Side-chain choices in a nanobody against a Sel1 repeat protein

The target was a Sel1 repeat family protein from Pseudomonas. Its binding site spanned several helices and their connecting loops, mixing acidic side chains with hydrophobic patches.

Target sequence: MDDDVIIAKAQELLDSGSAREAHLLIQPLLNASQPDALFLYSTYSVDRNESNEEFERRSIALLTKASTLGHAGATFVLTGYYDSGDMVLMDKPYVAQLCKRAADGGHITAKLIHGLDLFYGANGIRQEKAMGRRLVEEAAQDGVDGALERLQELDSR

Starting nanobody: EVQLLESGGGEVQPGGSLRLSCAASGFLIEYRDMSWYRQAPGKQREWVSVIKVKGTTKYAESVKGRFTISRDNAKNTLYLQMSSLRAEDTAVYYCARIFFDKFGNLKLSWGQGTLVTVKP

Co-folded model of the target and the binder:
Amino acid sequence: MDDDVIIAKAQELLDSGSAREAHLLIQPLLNASQPDALFLYSTYSVDRNESNEEFERRSIALLTKASTLGHAGATFVLTGYYDSGDMVLMDKPYVAQLCKRAADGGHITAKLIHGLDLFYGANGIRQEKAMGRRLVEEAAQDGVDGALERLQELDSR
Amino acid sequence: EVQLLESGGGEVQPGGSLRLSCAASGFLIEYRDMSWYRQAPGKQREWVSVIKVKGTTKYAESVKGRFTISRDNAKNTLYLQMSSLRAEDTAVYYCARIFFDKFGNLKLSWGQGTLVTVKP
């Protein structure tokens, strides 16, 4: 069975309240460190003995592993946590690095954010105005909310 | 077919209390972070409170100590107990499901909202 089909079915099971069944379904993918399964397991808990602190620690560990394995979505989720300090110590320089990685992996919202960093030379990113504008334009073409408005701002200087 | 139906809004005097409810269908709130947002006339929608998957609660500073978020997983219903209400709490209150899709995009599902009016 295709991994994408297994993950979609597991998501349906979670949404209908069959979390233990969903977990069993993706267990072989988890054992193989399949990045989409790691990402999905970061979002739920089936062990009633797992504390909130344990769940948050496991969630960050799973997201970090999926990100290291090239999962752009997990990488982008981590940007939010490190930017806000939720579940982790805030680390603004790391946010920019993670955002670049997510954008390089095709994450459309990360393209907007990294594109703006490139255009302005912000957040420790070396200024590259043309490349920055290109990424913002790609994000707008991909339908990212607010990207068109940002692109117009760049064109007005 | 995810649906969120808020109720419990109404008019109240300053210092009064209201309890908002949000009946969810099409998913189980037990496995999602659930939030309340509000939108005052002419203002942007703002976050009020969240209850996380394992039960941890967080509040916006403006409501901390006055509002309590809770849920009944058996009824699939989210609550917001509001007390010591002030005129600045007047808003349409929205129940929201927060999740990340498989691509890592933050998604919100909204209810239709319930109006809370605190009389001057």

Every structure and every verdict on binding here came from computation, not experiment. Numbering is sequential along each chain, without an antibody scheme. Each design was compared with the reference, the best design up to that point, beginning with the starting nanobody.

The first design carried K58Y in CDR2, replacing a lysine that formed a salt bridge with target D86. It scored far below the reference, and the nanobody could not be placed reliably on the target. Tyrosine lacks the positive charge that this acidic spot probably required.

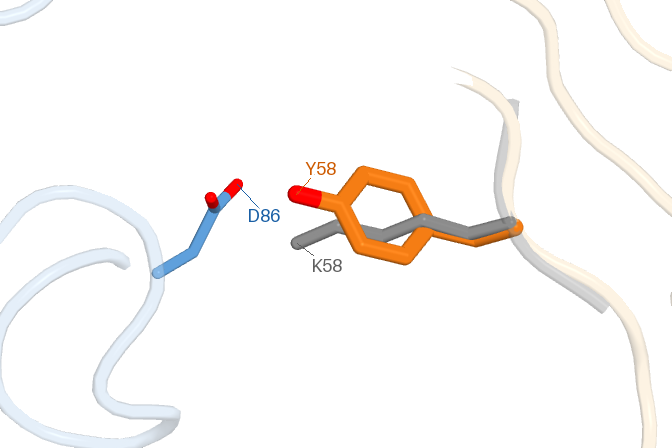
K58Y beside target D86, with the old side chain gray, the new one orange and the target blue. These views use one predicted model apiece and draw its polar contacts as dashes; the text goes by what most predictions agree on, which may be fewer bonds.

In CDR3, F100P replaced a phenylalanine resting against target V77. The mutation was predicted to diminish binding greatly, and no dependable complex emerged. Proline removes the aromatic ring and constrains the backbone, either of which could have unseated the loop.

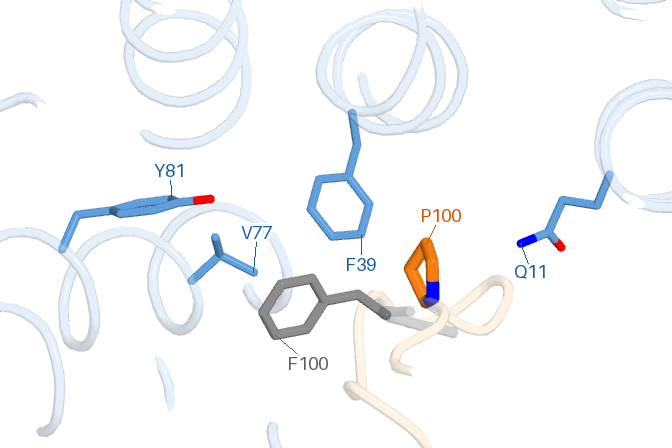
F100P with target Q11, F39, V77 and Y81.

F100D changed the same ring, while G104Y replaced a glycine that grazed target F39, G73, F76, V77 and H107. The pair scored far below the reference, with no credible binding mode. Placing a charge beside hydrophobic V77 was a plausible cause, although this design did not separate the mutations.

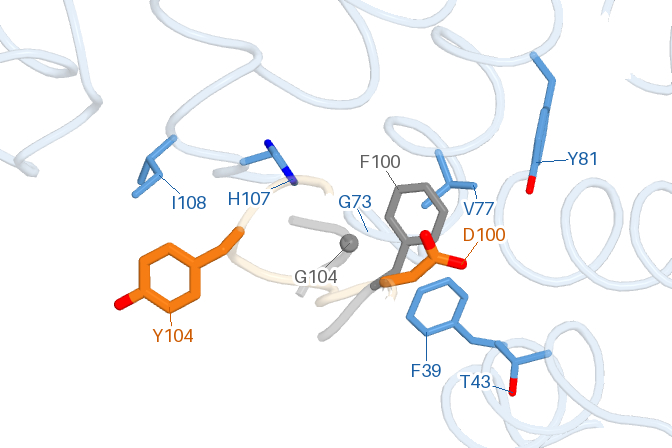
F100D and G104Y laid onto the reference pose, near target F39, G73, V77, Y81 and H107.

K54E reversed the charge of a CDR2 lysine that hydrogen-bonded to target S45 and the E50 backbone and lay against N52 and F55. This design was predicted to bind much more weakly, and its placement was uncertain. Glutamate cannot donate those hydrogen bonds, and nearby target acids probably repelled it.

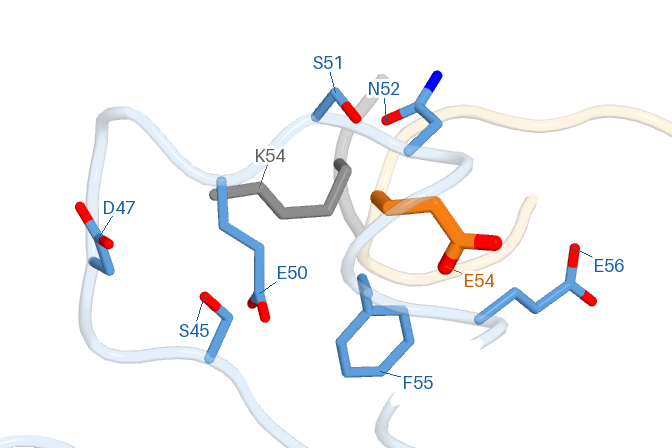
K54E among target S45, D47, E50, N52, F55 and E56.

K54A shortened that lysine, and T56N replaced a threonine hydrogen-bonded to target N52. Together they were predicted to diminish binding sharply, leaving no trustworthy complex. Loss of the lysine would fit the preceding result, but T56N may have contributed.

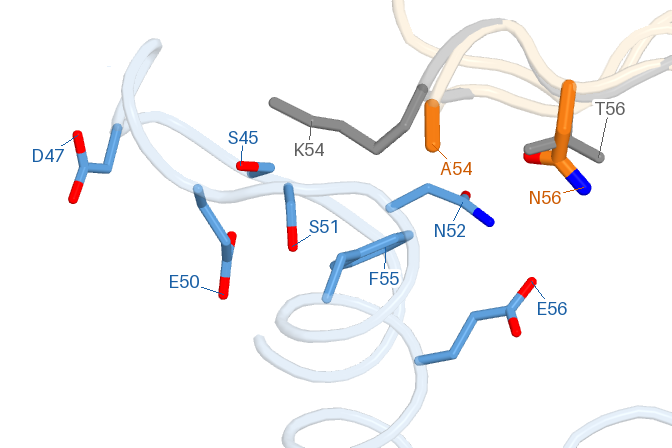
K54A and T56N laid onto the reference pose, near target S45, E50, N52 and F55.

T56I altered only the threonine bonded to target N52. It scored about level with the reference and was not kept. Isoleucine leaned against N52, suggesting that simple packing could substitute for the hydrogen bond.

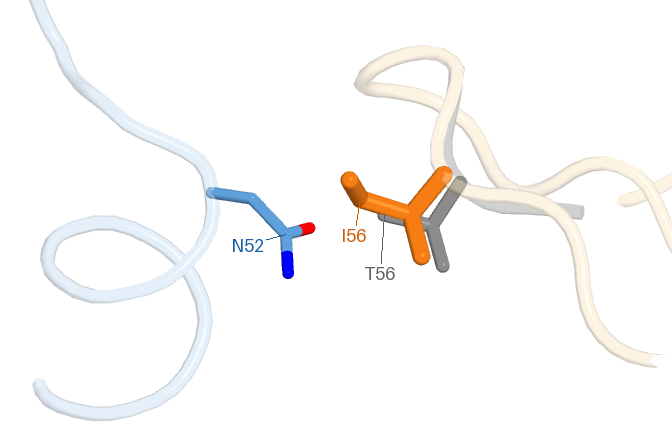
T56I beside target N52.

K102N and F103H came together in CDR3, where the lysine brushed target F39 and H71 and the phenylalanine backbone hydrogen-bonded to H107. Predicted binding was essentially unchanged, and the reference stayed. Asparagine made only glancing contacts, now including target I7. Histidine kept the bond to H107, as might be expected of a backbone interaction.

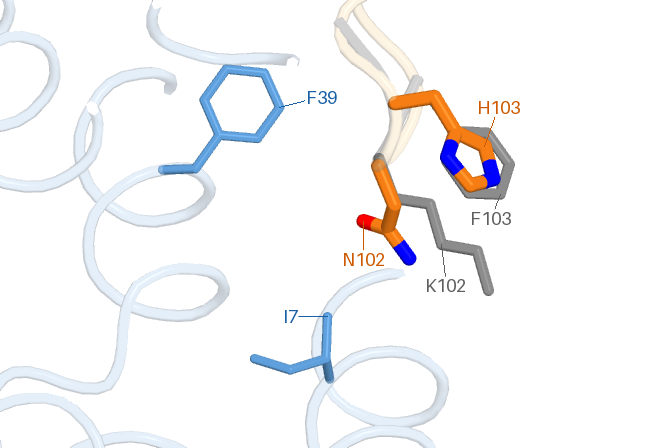
K102N and F103H with target I7 and F39.

The next design paired L28K, at a CDR1 leucine lying against target S16 and G17, with F103L, at the residue bonded to H107. It scored on a par with the reference, and neither mutation was retained. Both new residues preserved the old contacts, which apparently did not depend on the original side chains.

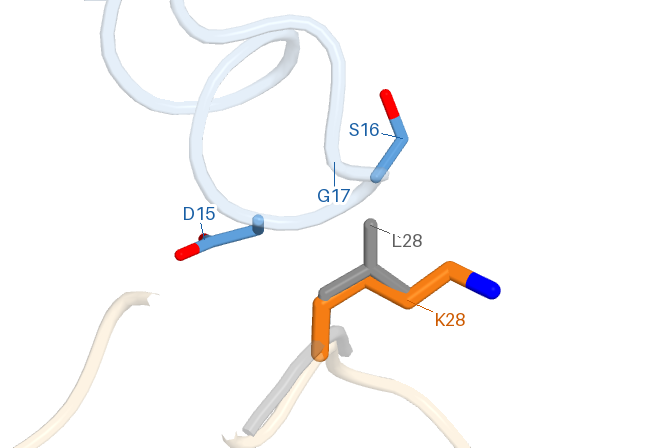
L28K beside target D15, S16 and G17.

T56R replaced the threonine bonded to target N52 with a long, positive side chain. This design was predicted to bind more tightly and became the reference. Arginine lay along N52 and formed salt bridges with target E56 and D86. Since isoleucine had brought no gain, charge pairing was the likely benefit.

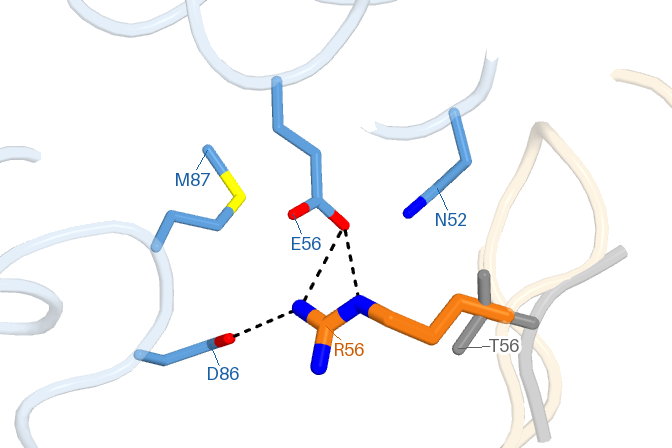
T56R with target N52, E56, D86 and M87.

In CDR1, R32Y removed an arginine that formed a salt bridge with target D15. The mutation was predicted to boost binding and was carried forward with T56R. Tyrosine held D15 through a hydrogen bond instead. Its stiffer, neutral side chain may have been less costly to bury, though the contacts alone did not explain the gain.

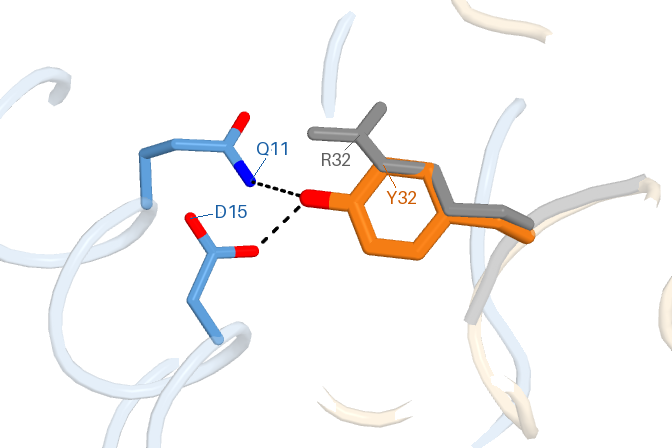
R32Y beside target Q11 and D15.

K102W put a large ring in place of the lysine that skimmed target F39 and H71. It scored below the reference and was dropped. Tryptophan settled against target I7, but that contact apparently did not offset the added bulk or lost charge.

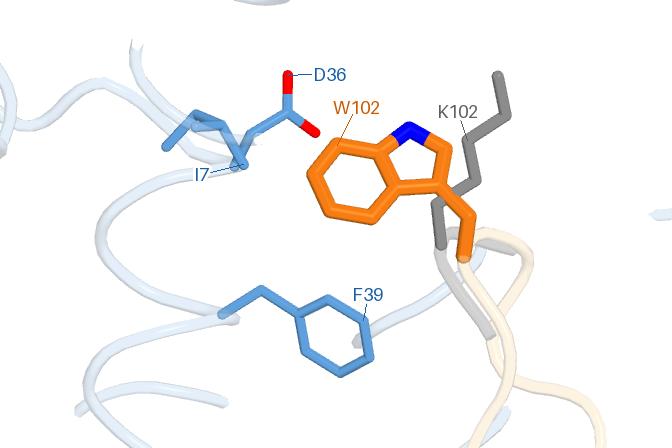
K102W with target I7, D36 and F39.

G104Y was then tried alone, at the glycine loosely facing target F39, G73, F76, V77 and H107. Predicted binding hardly moved, so the reference stood. Tyrosine hydrogen-bonded to target D36 and H71 and nestled against F39, H71 and G73. Meanwhile, binder F100 gained contact with target F39 but lost one with Y81, a trade that may have cancelled any benefit. This tolerance also pointed to F100D as the main liability in the earlier pair.

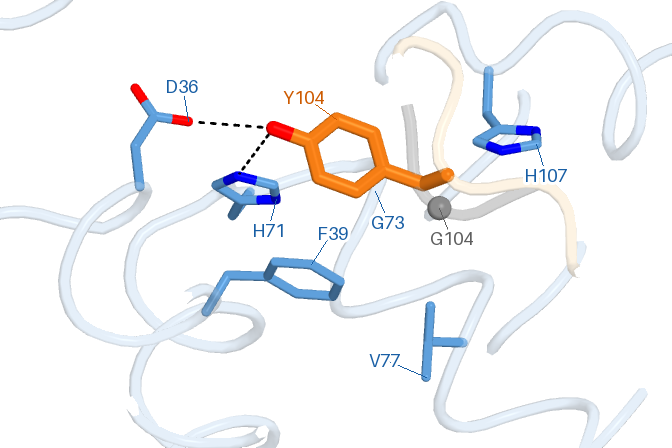
G104Y among target D36, F39, H71, G73, V77 and H107.

I98S changed a CDR3 isoleucine that had no persistent contact with the target. The design scored much like the reference and was set aside. Serine did not engage the target either, consistent with a position outside the interface.

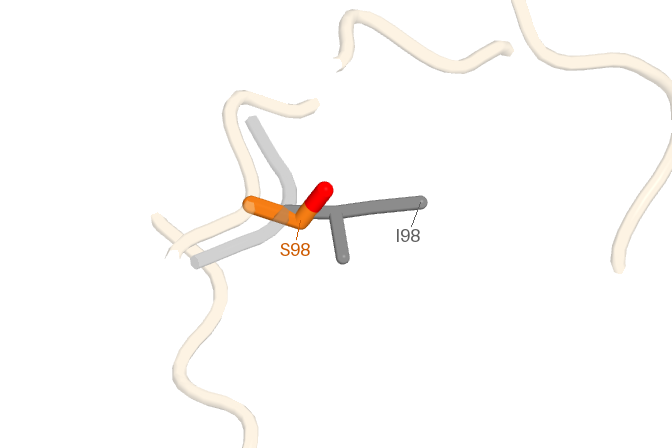
I98S, with no target residue near enough to be drawn.

L28Y and G104N enlarged both the leucine, which in this reference touched target G17, and the glycine near F39 and G73. The resulting nanobody was predicted to bind far more weakly. Tyrosine met target S16 and G17, and asparagine met F39 and G73. Binder Y31 gained contact with target G17, while F100 again exchanged Y81 for F39. These contacts did not explain so large a loss, and neither mutation could be singled out.

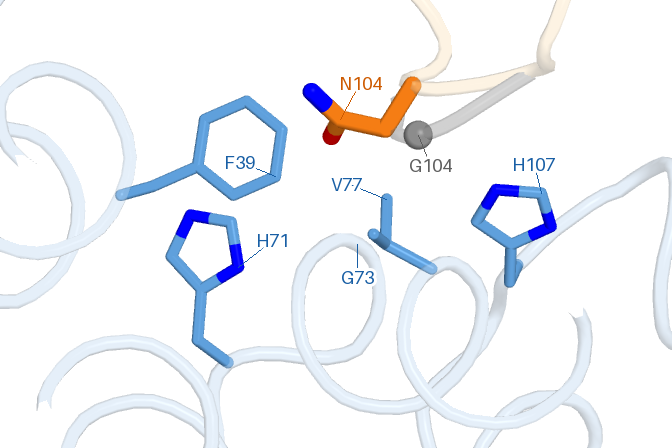
G104N with target F39, H71, G73, V77 and H107.

R56K swapped the arginine that touched target N52 and bridged E56 and D86 for another positive residue. Binding was predicted to be about the same, and arginine was retained. Lysine kept the N52 contact and the E56 salt bridge, suggesting that the bridge to D86 mattered less from this position.

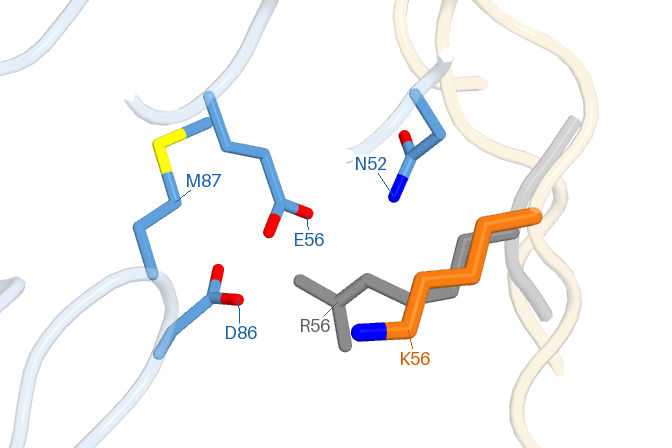
R56K with target N52, E56, D86 and M87.

L28A trimmed the leucine against target G17, and G104Y again replaced the glycine near F39 and G73. This combination scored above the reference and succeeded it. The alanine backbone hydrogen-bonded to the backbone of target D15, while tyrosine lay against F39, H71 and G73 and hydrogen-bonded to H71. Binder Y31, F100 and F103 gained contacts with target G17, F39 and I108, respectively, and F100 lost Y81. Because G104Y alone had made little difference, the gain seemed to require L28A, perhaps because a small residue let CDR1 sit closer. Whether alanine also needed the tyrosine was not tested.

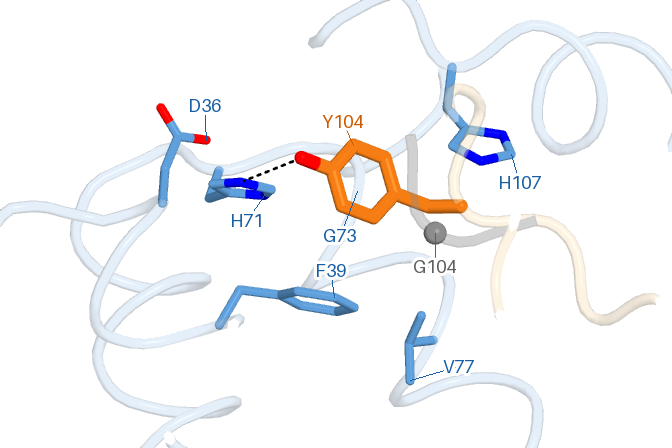
G104Y near target D36, F39, H71, G73, V77 and H107.

The best design overall thus carried L28A, R32Y, T56R and G104Y. It was predicted to bind far more tightly than the starting nanobody, with a confidently modelled interface.

Final nanobody: EVQLLESGGGEVQPGGSLRLSCAASGFAIEYYDMSWYRQAPGKQREWVSVIKVKGRTKYAESVKGRFTISRDNAKNTLYLQMSSLRAEDTAVYYCARIFFDKFYNLKLSWGQGTLVTVKP

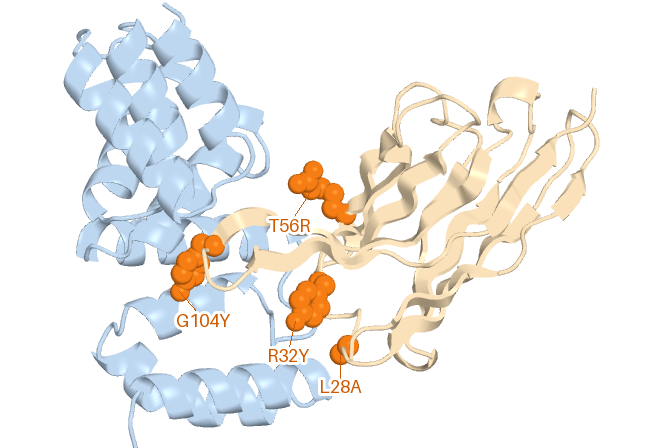
The final complex, with the target pale blue, the nanobody pale orange and side chains that differ from the start as orange spheres.

For this target, the predictions favored a positively charged CDR2. Binder K52 and K58 paired with target D86, K54 donated hydrogen bonds to the target loop around S45 and E50, and arginine or lysine at 56 reached target E56. In CDR3, they favored phenylalanine at 100 against target F39 and V77 and accommodated tyrosine at 104 beside H71, while positions 98 and 103 tolerated change. In CDR1, they favored tyrosine at 32, bonding to target Q11 and D15, and a small alanine at 28, at least alongside Y104. They argued against removing the lysines at 54 and 58, placing proline or aspartate at 100, putting tryptophan at 102, or combining tyrosine at 28 with asparagine at 104.